# Reading a Helical Binder Against a VapC-Family Toxin

## The surface under the binder

The target is a type II toxin-antitoxin system VapC family toxin from Cyanophyceae. The sequence shown may be one domain of it.

Target sequence: MRGLDTNVLARYLVQDDPVQGERASQLIEEMAASGTACFINNIVLCELVWVLKSAYAYKKEDIISILDRLLNSSQFEFESKEAAKWALEEYQKSKADFSDCLLAKHNQNQGCSETISFDKGVRRVEGFRVL

The binder is a 72-residue miniprotein that touches the target through two of its helices, here called helix 1 and helix 2.

Starting design: SALRERARRLEREMARLDREIDRLEREYARAEGEEAAAIARELRKVFLQYFAVASQYFSTRRQLEALEAALQ

A model of the two together, with the target as the first chain:
């Protein structure tokens, strides 16, 4: 199993650079062909959302579409697939950032009864307590 | 306009590729050995096509929306 850095994953997904995009795709294919899973951790997933939004001007609904396809792929492994899928649903229906939604669910899975925040933007996300 | 026609074409291709991925994932789930390996290779090829088309569609749609906003 080999982890993907955010820049490799972004080049694979966006395909805006013919050279690096093809190289990223070849690497992913080589890993899968050797039986090596492509692993995406929570940090990379959150960074990817930020990169798609900030560097590539993807709209929220487009980011959701890309992440949904990625999370339902048999070709990738995720640190917390179930938590990421939950976070994507919360991201879709709230104004909170994807990373905040994932934070709440990850903390719940680690045994936290709640996540405490000063950010009113997460008020409607299940699992937060806003002070 | 040409931009609207391109956006519609890309959206249709994205939808076609999305359905193909769904089919291949179902076949992959039932397959073993070399059959599973062959399906996995096809999945990766179709994923690449899907993400490339999606990127072009999202960019084209953004251009179209910006143009329409400028004309209001």
């Amino acid at each position: 199993m080999r982890g993907l850095d955010t820049n490799v994953l972004a080049r694979y997904l966006v395909q805006d650079d013919p050279v690096q995009g093809e190289r990223a795709s070849q690497l992913i294919e080589e890993m899968a062909a050797s039986g090596t899973a492509c692993f995406i951790n929570n940090i990379v997933l959150c960074e990817l959302v930020w990169v798609l939004k900030s560097a590539y001007a993807y709209k929220k609904e487009d980011i959701i579409s890309i992440l949904d396809r990625l999370l339902n792929s048999s070709q990738f492994e995720f640190e917390s697939k179930e938590a990421a899928k939950w976070a994507l649903e919360e991201y879709q229906k709230s104004k909170a950032d994807f990373s905040d939604c994932l934070l709440a669910k990850h903390n719940q899975n680690q045994g936290c009864s709640e996540t405490i925040s000063f950010d009113k933007g997460v008020r409607r996300v299940e699992g937060f307590r806003v002070l | 306009s040409a931009l609207r026609e391109r956006a519609r074409r890309l959206e249709r291709e994205m939808a076609r590729l999305d359905r193909e991925i769904d089919r291949l994932e179902r076949e992959y789930a039932r397959a073993e050995g070399e059959e599973a390996a062959a399906i996995a290779r096809e999945l990766r090829k179709v994923f690449l096509q899907y993400f490339a088309v999606a990127s072009q569609y999202f960019s084209t749609r953004r251009q179209l929306e910006a143009l329409e906003a400028a004309l209001q």

The covered surface is mixed in character. The target's Tyr12, Leu13, Val14 and Ile66 offer nonpolar contact, and Arg69 brings positive charge. Glu29 and Asp62 bring negative charge, while Ser73, Ser74 and Gln75 form a polar loop. In the starting design, helix 1 places Asp18 and Asp22 in salt bridges with Arg69, and helix 2 lays Phe51 across Tyr12, Leu13, Ile66 and Arg69.

The structures and the binding effects below are computed, plausible but not measured. Each variant is built on the working design, which changes only when a variant is predicted to beat it.

## Helix 2 near Gln15, and both helices at Arg69

On helix 2 of the binder, Leu48 rests against the target's Gln15 and Ser25, Ala52 touches Gln15, and Ala40 only grazes Gln75. What happens with p.Ala40Arg, p.Leu48Ser and p.Ala52Asp together?

Prediction: the variant is predicted to bind more weakly, and the working design stays as it was. Arg40 gains a hydrogen bond to the backbone of the target's Ala32, but Ser48 and Asp52 make only slight contact. Losing the nonpolar bulk of Leu48 may contribute, though the three substitutions cannot be separated.

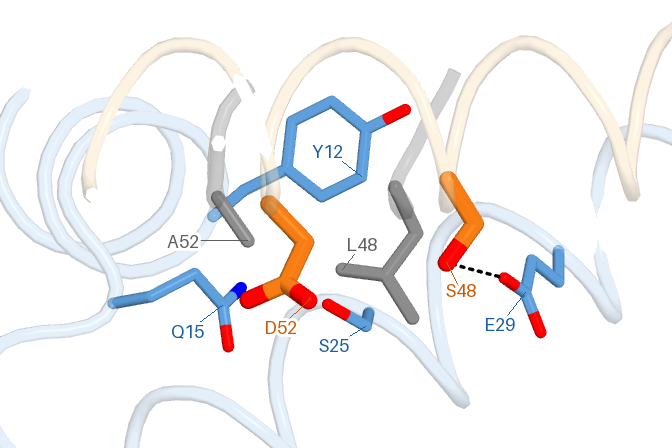
Close-up of p.Leu48Ser and p.Ala52Asp, with old side chains gray, new ones orange, and target residues Tyr12, Gln15, Ser25 and Glu29 blue. In every panel, a dashed line is a polar contact in that particular model; the description keeps to bonds found in a majority of the models.

Ile21, on helix 1, lies against the target's Arg69. Does p.Ile21Phe, a larger and aromatic side chain, suit the same place?

Prediction: the substitution is predicted to diminish binding greatly, so Ile21 remains. The model gives no reliable placement for the complex, so the new contacts cannot be read. Phe's extra size is a possible cause.

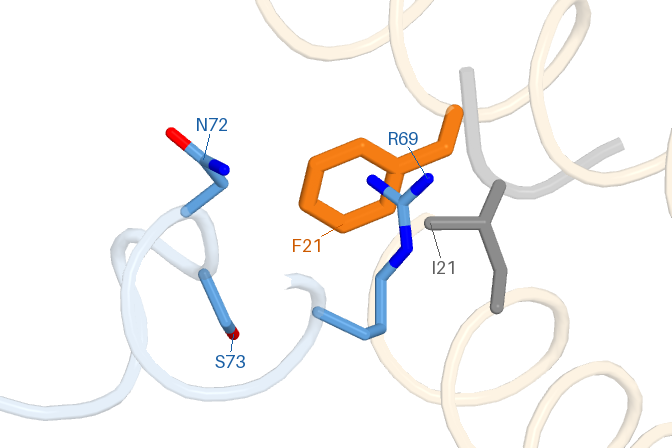
Close-up of p.Ile21Phe beside target residues Arg69, Asn72 and Ser73.

Tyr50 approaches Arg69 from helix 2. Can the smaller ring of p.Tyr50His do the same job?

Prediction: predicted binding is sharply reduced, and Tyr50 is kept. Again the pose is too uncertain to show what His50 touches. His is smaller and more polar than Tyr, and may cover Arg69 less well.

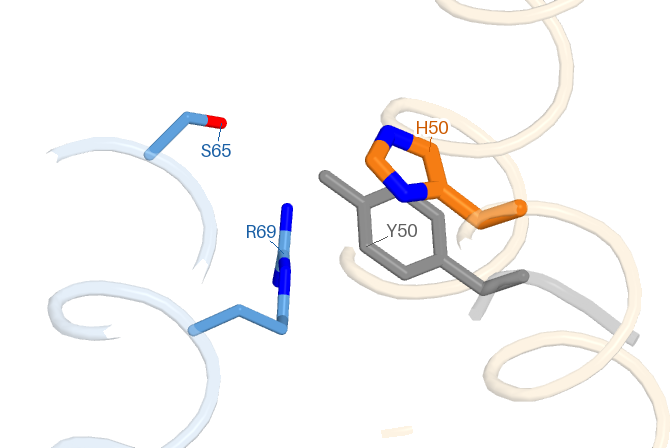
Close-up of p.Tyr50His beside target residues Ser65 and Arg69.

## From the Ser74 loop across to Lys59

Glu25, on helix 1, hydrogen-bonds to both the side chain and the backbone of the target's Ser74. On helix 2, Ala54 lies lightly near Ile66, while Arg62 hydrogen-bonds to the backbone of Tyr56 and rests on Ala57. How does the complex respond to p.Glu25Leu, p.Ala54Tyr and p.Arg62Gln at once?

Prediction: the trio is predicted to destabilize the complex strongly, and none of it is carried forward. No dependable interface emerges from the model. Leu25 cannot make Glu25's side-chain hydrogen bonds, which may matter, but the blame cannot be divided among the three.

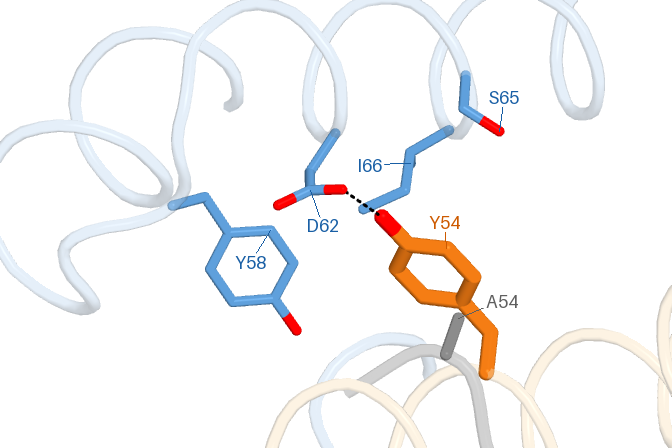
Close-up of p.Ala54Tyr beside target residues Tyr58, Asp62, Ser65 and Ile66.

Ala52 touches the target's Gln15 from helix 2. Does the long, charged side chain of p.Ala52Lys change matters when it comes alone?

Prediction: predicted binding is essentially unchanged, and the working design keeps Ala52. Lys52 still contacts Gln15, while Arg44, elsewhere on helix 2, loses its hydrogen bond to Gln75. The position seems to tolerate a longer, positively charged side chain.

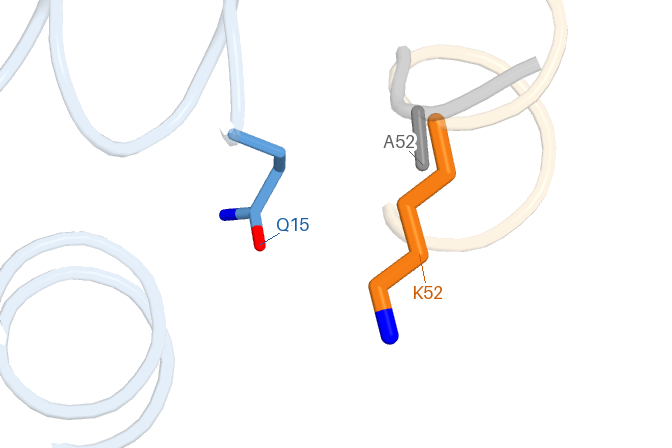
Close-up of p.Ala52Lys beside target residue Gln15.

Farther along helix 2, Glu65 forms a salt bridge with the target's Lys59. What follows from reversing the charge with p.Glu65Arg?

Prediction: the variant is predicted to bind far more weakly, so Glu65 stays. The modelled complex is not settled enough to list contacts. The likeliest reason is charge: Arg65 would repel Lys59 where Glu65 attracts it.

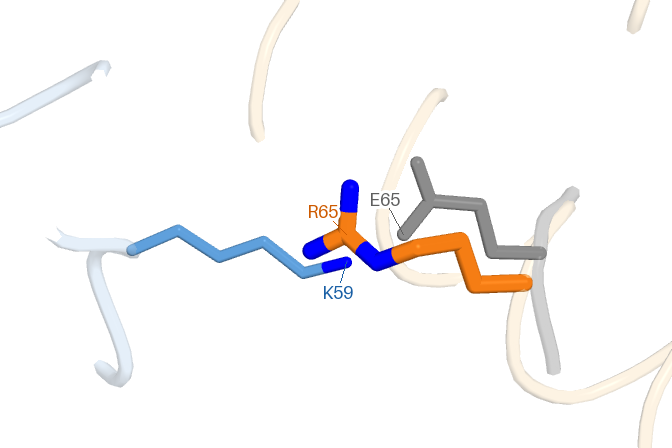
Close-up of p.Glu65Arg beside target residue Lys59, with the variant laid onto the earlier design's pose.

## The Ser74 loop and the Tyr58–Ile66 patch

Glu25, with its hydrogen bonds to Ser74, comes up again, this time by itself. Can p.Glu25Tyr, which is aromatic but still has a hydroxyl, take over?

Prediction: this single substitution is predicted to destabilize the complex markedly, and Glu25 is retained. Where Tyr25 ends up is unclear. Tyr is bulkier than Glu and lacks its charge, and either difference could spoil the fit beside Ser74.

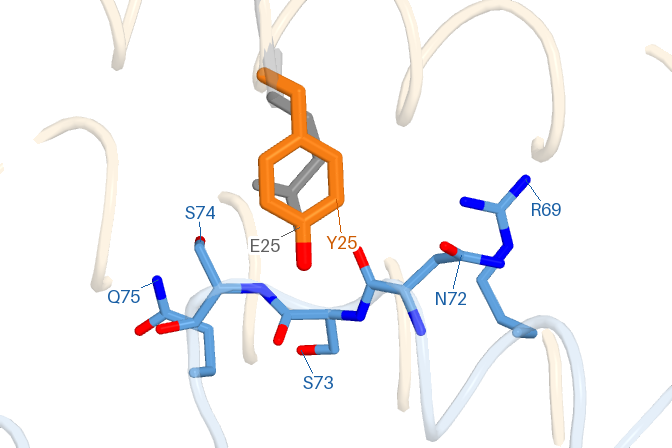
Close-up of p.Glu25Tyr beside target residues Arg69, Asn72, Ser73, Ser74 and Gln75, with the variant laid onto the earlier design's pose.

Phe58, on helix 2, lies over the target's Tyr58, Asp62 and Ile66. Would the polar side chain of p.Phe58Gln serve there?

Prediction: binding is predicted to fall steeply, and Phe58 remains. The model does not commit to an arrangement for Gln58. A polar amide is probably a poor substitute for an aromatic ring against Tyr58 and Ile66.

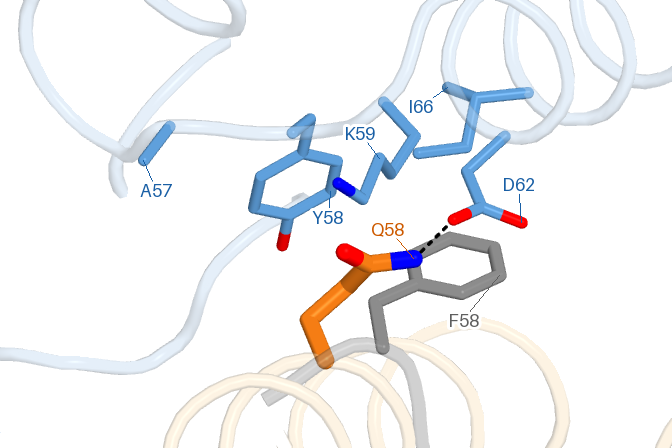
Close-up of p.Phe58Gln beside target residues Ala57, Tyr58, Lys59, Asp62 and Ile66.

## The Ala32–Gln75 edge and Arg69

Arg44, on helix 2, touches the target's Glu29, Ala32 and Gln75 and hydrogen-bonds to Gln75. What does p.Arg44Met, which gives up the charge, do here?

Prediction: the substitution is predicted to boost binding, and Met44 enters the working design. Met44 touches Ile28, Glu29, Ala32, Gln75 and Phe76, and its backbone hydrogen-bonds to Tyr12. Nearby, Ala40 and Arg41 gain contact with Ala32 and Ala33, while Phe47 loses Gln75. A flexible nonpolar side chain plausibly suits Ile28 and Ala32 better than a charged one.

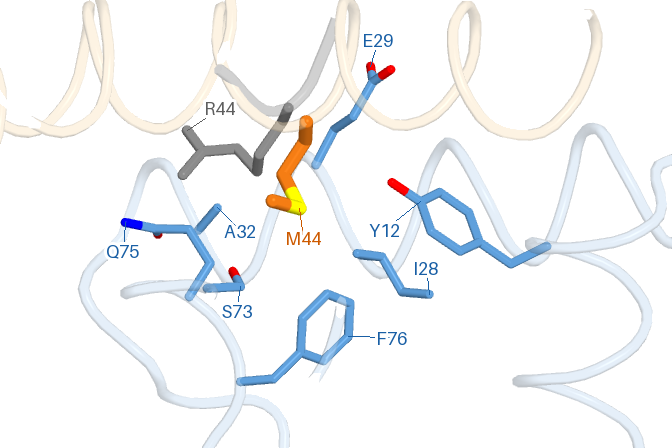
Close-up of p.Arg44Met beside target residues Tyr12, Ile28, Glu29, Ala32, Ser73, Gln75 and Phe76.

With Met44 in place, Phe47 on helix 2 sits against the target's Arg69 and Ser73. Is its ring needed, or will p.Phe47Leu do?

Prediction: the variant is predicted to bind more tightly, and Leu47 joins Met44 in the working design. Leu47 keeps Arg69 but loses Ser73, so the listed contacts do not explain the gain.

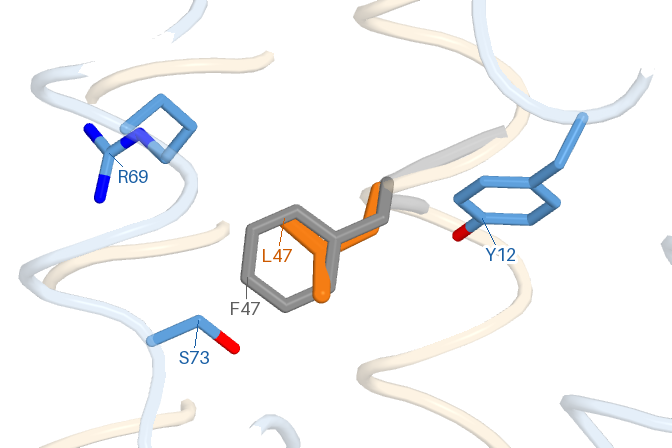
Close-up of p.Phe47Leu beside target residues Tyr12, Arg69 and Ser73.

Asp18, on helix 1, forms a salt bridge with Arg69. Can p.Asp18Trp replace that charge with a broad aromatic surface?

Prediction: predicted binding is greatly reduced, and Asp18 stays. Trp18 does reach Asp68 and Arg69, and Tyr50 gains a hydrogen bond to Ser65. The lost salt bridge probably outweighs these additions.

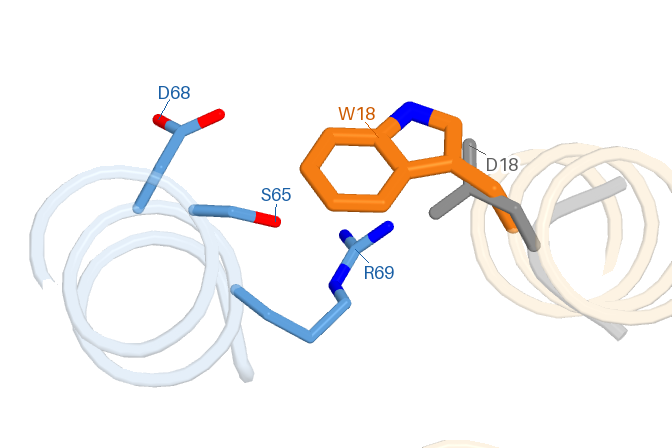
Close-up of p.Asp18Trp beside target residues Ser65, Asp68 and Arg69.

## The Asp62 face and the middle of helix 2

Three helix 2 residues are involved next: Leu43 touches the target's Gln75, Phe58 covers Tyr58, Asp62 and Ile66, and Arg61 forms a salt bridge with Asp62. What comes of p.Leu43Arg, p.Phe58Met and p.Arg61Lys in combination?

Prediction: the combination is predicted to diminish binding severely, and the working design does not change. Arg43 hydrogen-bonds to Ser74 and Lys61 keeps the salt bridge with Asp62, but Met58 no longer reaches Ile66. Contacts from Tyr28 to Ser74 and from Leu48 to Gln15 also disappear. Phe58's missing aromatic surface may play a part, though no single substitution can be held responsible.

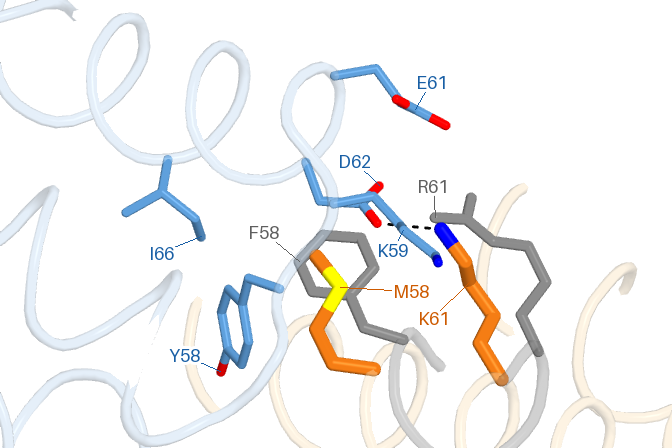
Close-up of p.Phe58Met and p.Arg61Lys beside target residues Tyr58, Lys59, Glu61, Asp62 and Ile66.

Glu25 still hydrogen-bonds to Ser74, Phe58 still covers Tyr58, Asp62 and Ile66, and Arg62 still holds the backbone of Tyr56 and touches Ala57. How does the interface take p.Glu25Phe, p.Phe58Asn and p.Arg62Phe?

Prediction: the variant is predicted to bind much more weakly, and all three original residues are kept. The model leaves the new contacts unresolved. Polar and nonpolar character are exchanged at every one of these positions, a likely mismatch, but their shares cannot be told apart.

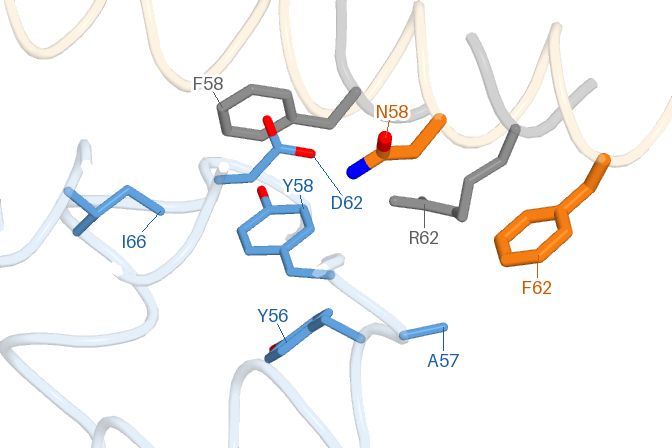
Close-up of p.Phe58Asn and p.Arg62Phe beside target residues Tyr56, Ala57, Tyr58, Asp62 and Ile66.

Phe51 spans the target's Tyr12, Leu13, Ile66, Arg69 and Leu70 from helix 2, while Ala37 and Lys45 have only marginal contact, with Ala33 and Glu29. What is the effect of p.Ala37Lys, p.Lys45Arg and p.Phe51His?

Prediction: the three together are predicted to destabilize the complex badly, leaving the working design as it is. No contacts can be assigned with confidence. His51 is more polar than Phe and may suit this nonpolar patch poorly, but the other two changes came with it.

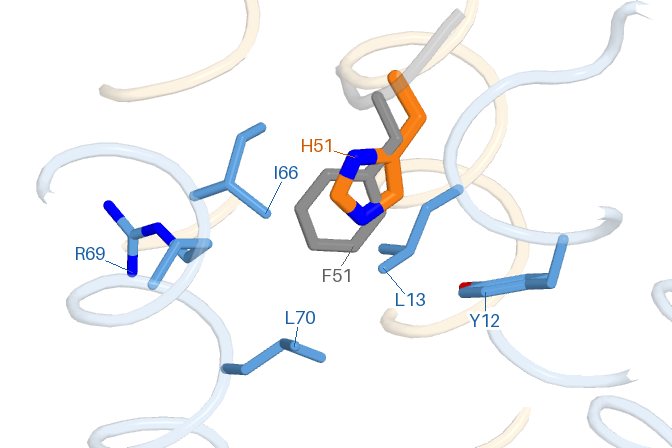
Close-up of p.Phe51His beside target residues Tyr12, Leu13, Ile66, Arg69 and Leu70, with the variant laid onto the earlier design's pose.

## Helix 2 along Val14, then both helices

Ala40 touches the target's Ala32, Ala52 lies close to Leu13 and Gln15, and Ser55 contacts Val14 and hydrogen-bonds to its backbone. What do p.Ala40Thr, p.Ala52Lys and p.Ser55His do as a set?

Prediction: predicted binding is improved, and all three pass into the working design. Thr40 keeps Ala32 and adds a hydrogen bond to Gln75, Lys52 contacts Gln15, and His55 stays on Val14 while hydrogen-bonding to Tyr58. These added polar contacts may help, although the set does not show which matters most.

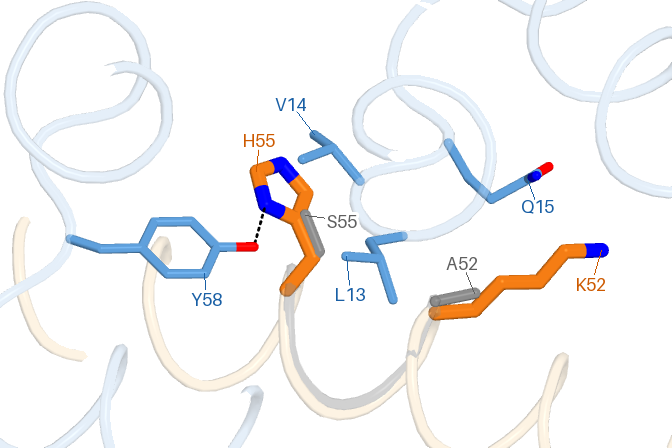
Close-up of p.Ser55His and p.Ala52Lys beside target residues Leu13, Val14, Gln15 and Tyr58.

Met44 now touches Ile28, Glu29, Ala32 and Gln75, Phe51 covers Tyr12, Leu13, Ile66 and Arg69, and Phe58 covers Tyr58, Asp62 and Ile66. Are other nonpolar side chains equivalent, as in p.Met44Ile, p.Phe51Leu and p.Phe58Leu?

Prediction: the variant is predicted to bind far more weakly, so Met44, Phe51 and Phe58 all stay. The computed pose is too doubtful to interpret in detail. Two aromatic rings vanish at once, which may cost contact area, but the effect of Ile44 is not isolated.

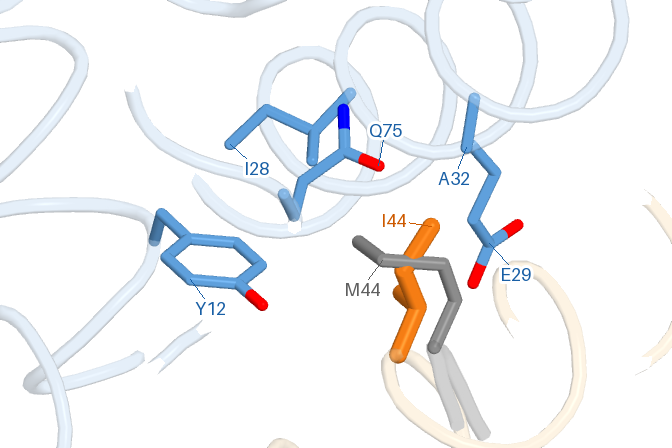
Close-up of p.Met44Ile beside target residues Tyr12, Ile28, Glu29, Ala32 and Gln75.

On helix 1, Ile21 rests against Arg69 and Tyr28 against Ser74. On helix 2, Arg61 forms salt bridges with Glu61 and Asp62. How does the complex fare with p.Ile21Ala, p.Tyr28Lys and p.Arg61Lys?

Prediction: the trio is predicted to boost binding, and all three are carried forward. Ala21 still touches Arg69, Lys28 hydrogen-bonds to Ser74, and Lys61 preserves both salt bridges. Arg62 also gains a hydrogen bond to the backbone of Ala57, while contacts from Thr40 and Leu43 to Gln75, and from Met44 to Ile28, are lost. The new polar contact at Ser74 may help, but the gain belongs to the set.

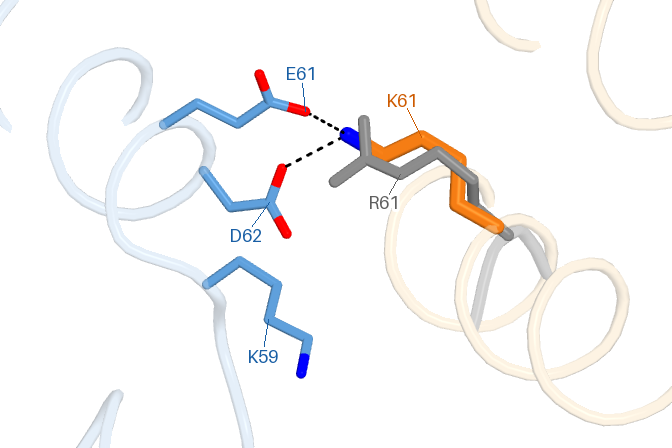
Close-up of p.Arg61Lys beside target residues Lys59, Glu61 and Asp62.

## What this target wants from a binder

The last working design is the overall best. It is predicted to bind far more tightly than the starting design, with a confidently modelled interface.

Final design: SALRERARRLEREMARLDREADRLEREKARAEGEEAAAITRELMKVLLQYFKVAHQYFSTKRQLEALEAALQ

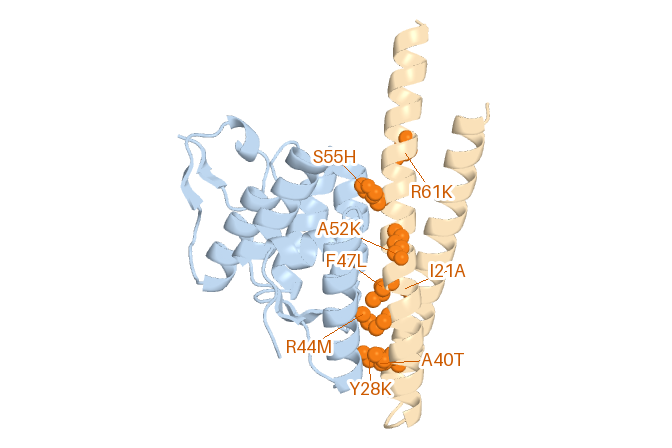
The whole final complex, with the target pale blue, the binder pale orange, and the side chains that differ from the start shown as orange spheres.

At the target's Arg69, the predictions favor acidic side chains on helix 1: Asp18 and Asp22 both form salt bridges there, and Trp at 18 is strongly disfavored. Position 21 seems to want a small side chain, since Phe alone is predicted to be very harmful while Ala sits within a favorable set. Tyr50 is favored over His, and Leu47 over Phe.

At Ser74, Glu25 is the residue to keep. Tyr alone is strongly disfavored, and Leu and Phe appear only in failing combinations. Lys28 is compatible with the same loop.

Along helix 2, Phe58 should stay aromatic. Gln alone is predicted to be very damaging, and Met, Asn and Leu all occur in poor combinations. Phe51 probably needs the same care, though His and Leu were never tried there alone. Met44 is favored over Arg beside Ala32 and Gln75, with Ile in doubt.

Charge should complement the target: a basic residue at 61 for Glu61 and Asp62, and an acidic one at 65, where Arg facing Lys59 is strongly disfavored. Lys52 is tolerated beside Gln15, and Thr40 and His55 belong to a favorable set. Arg62 is worth keeping for its hydrogen bonds to the backbone of Tyr56 and Ala57, although its replacements were tested only alongside other changes.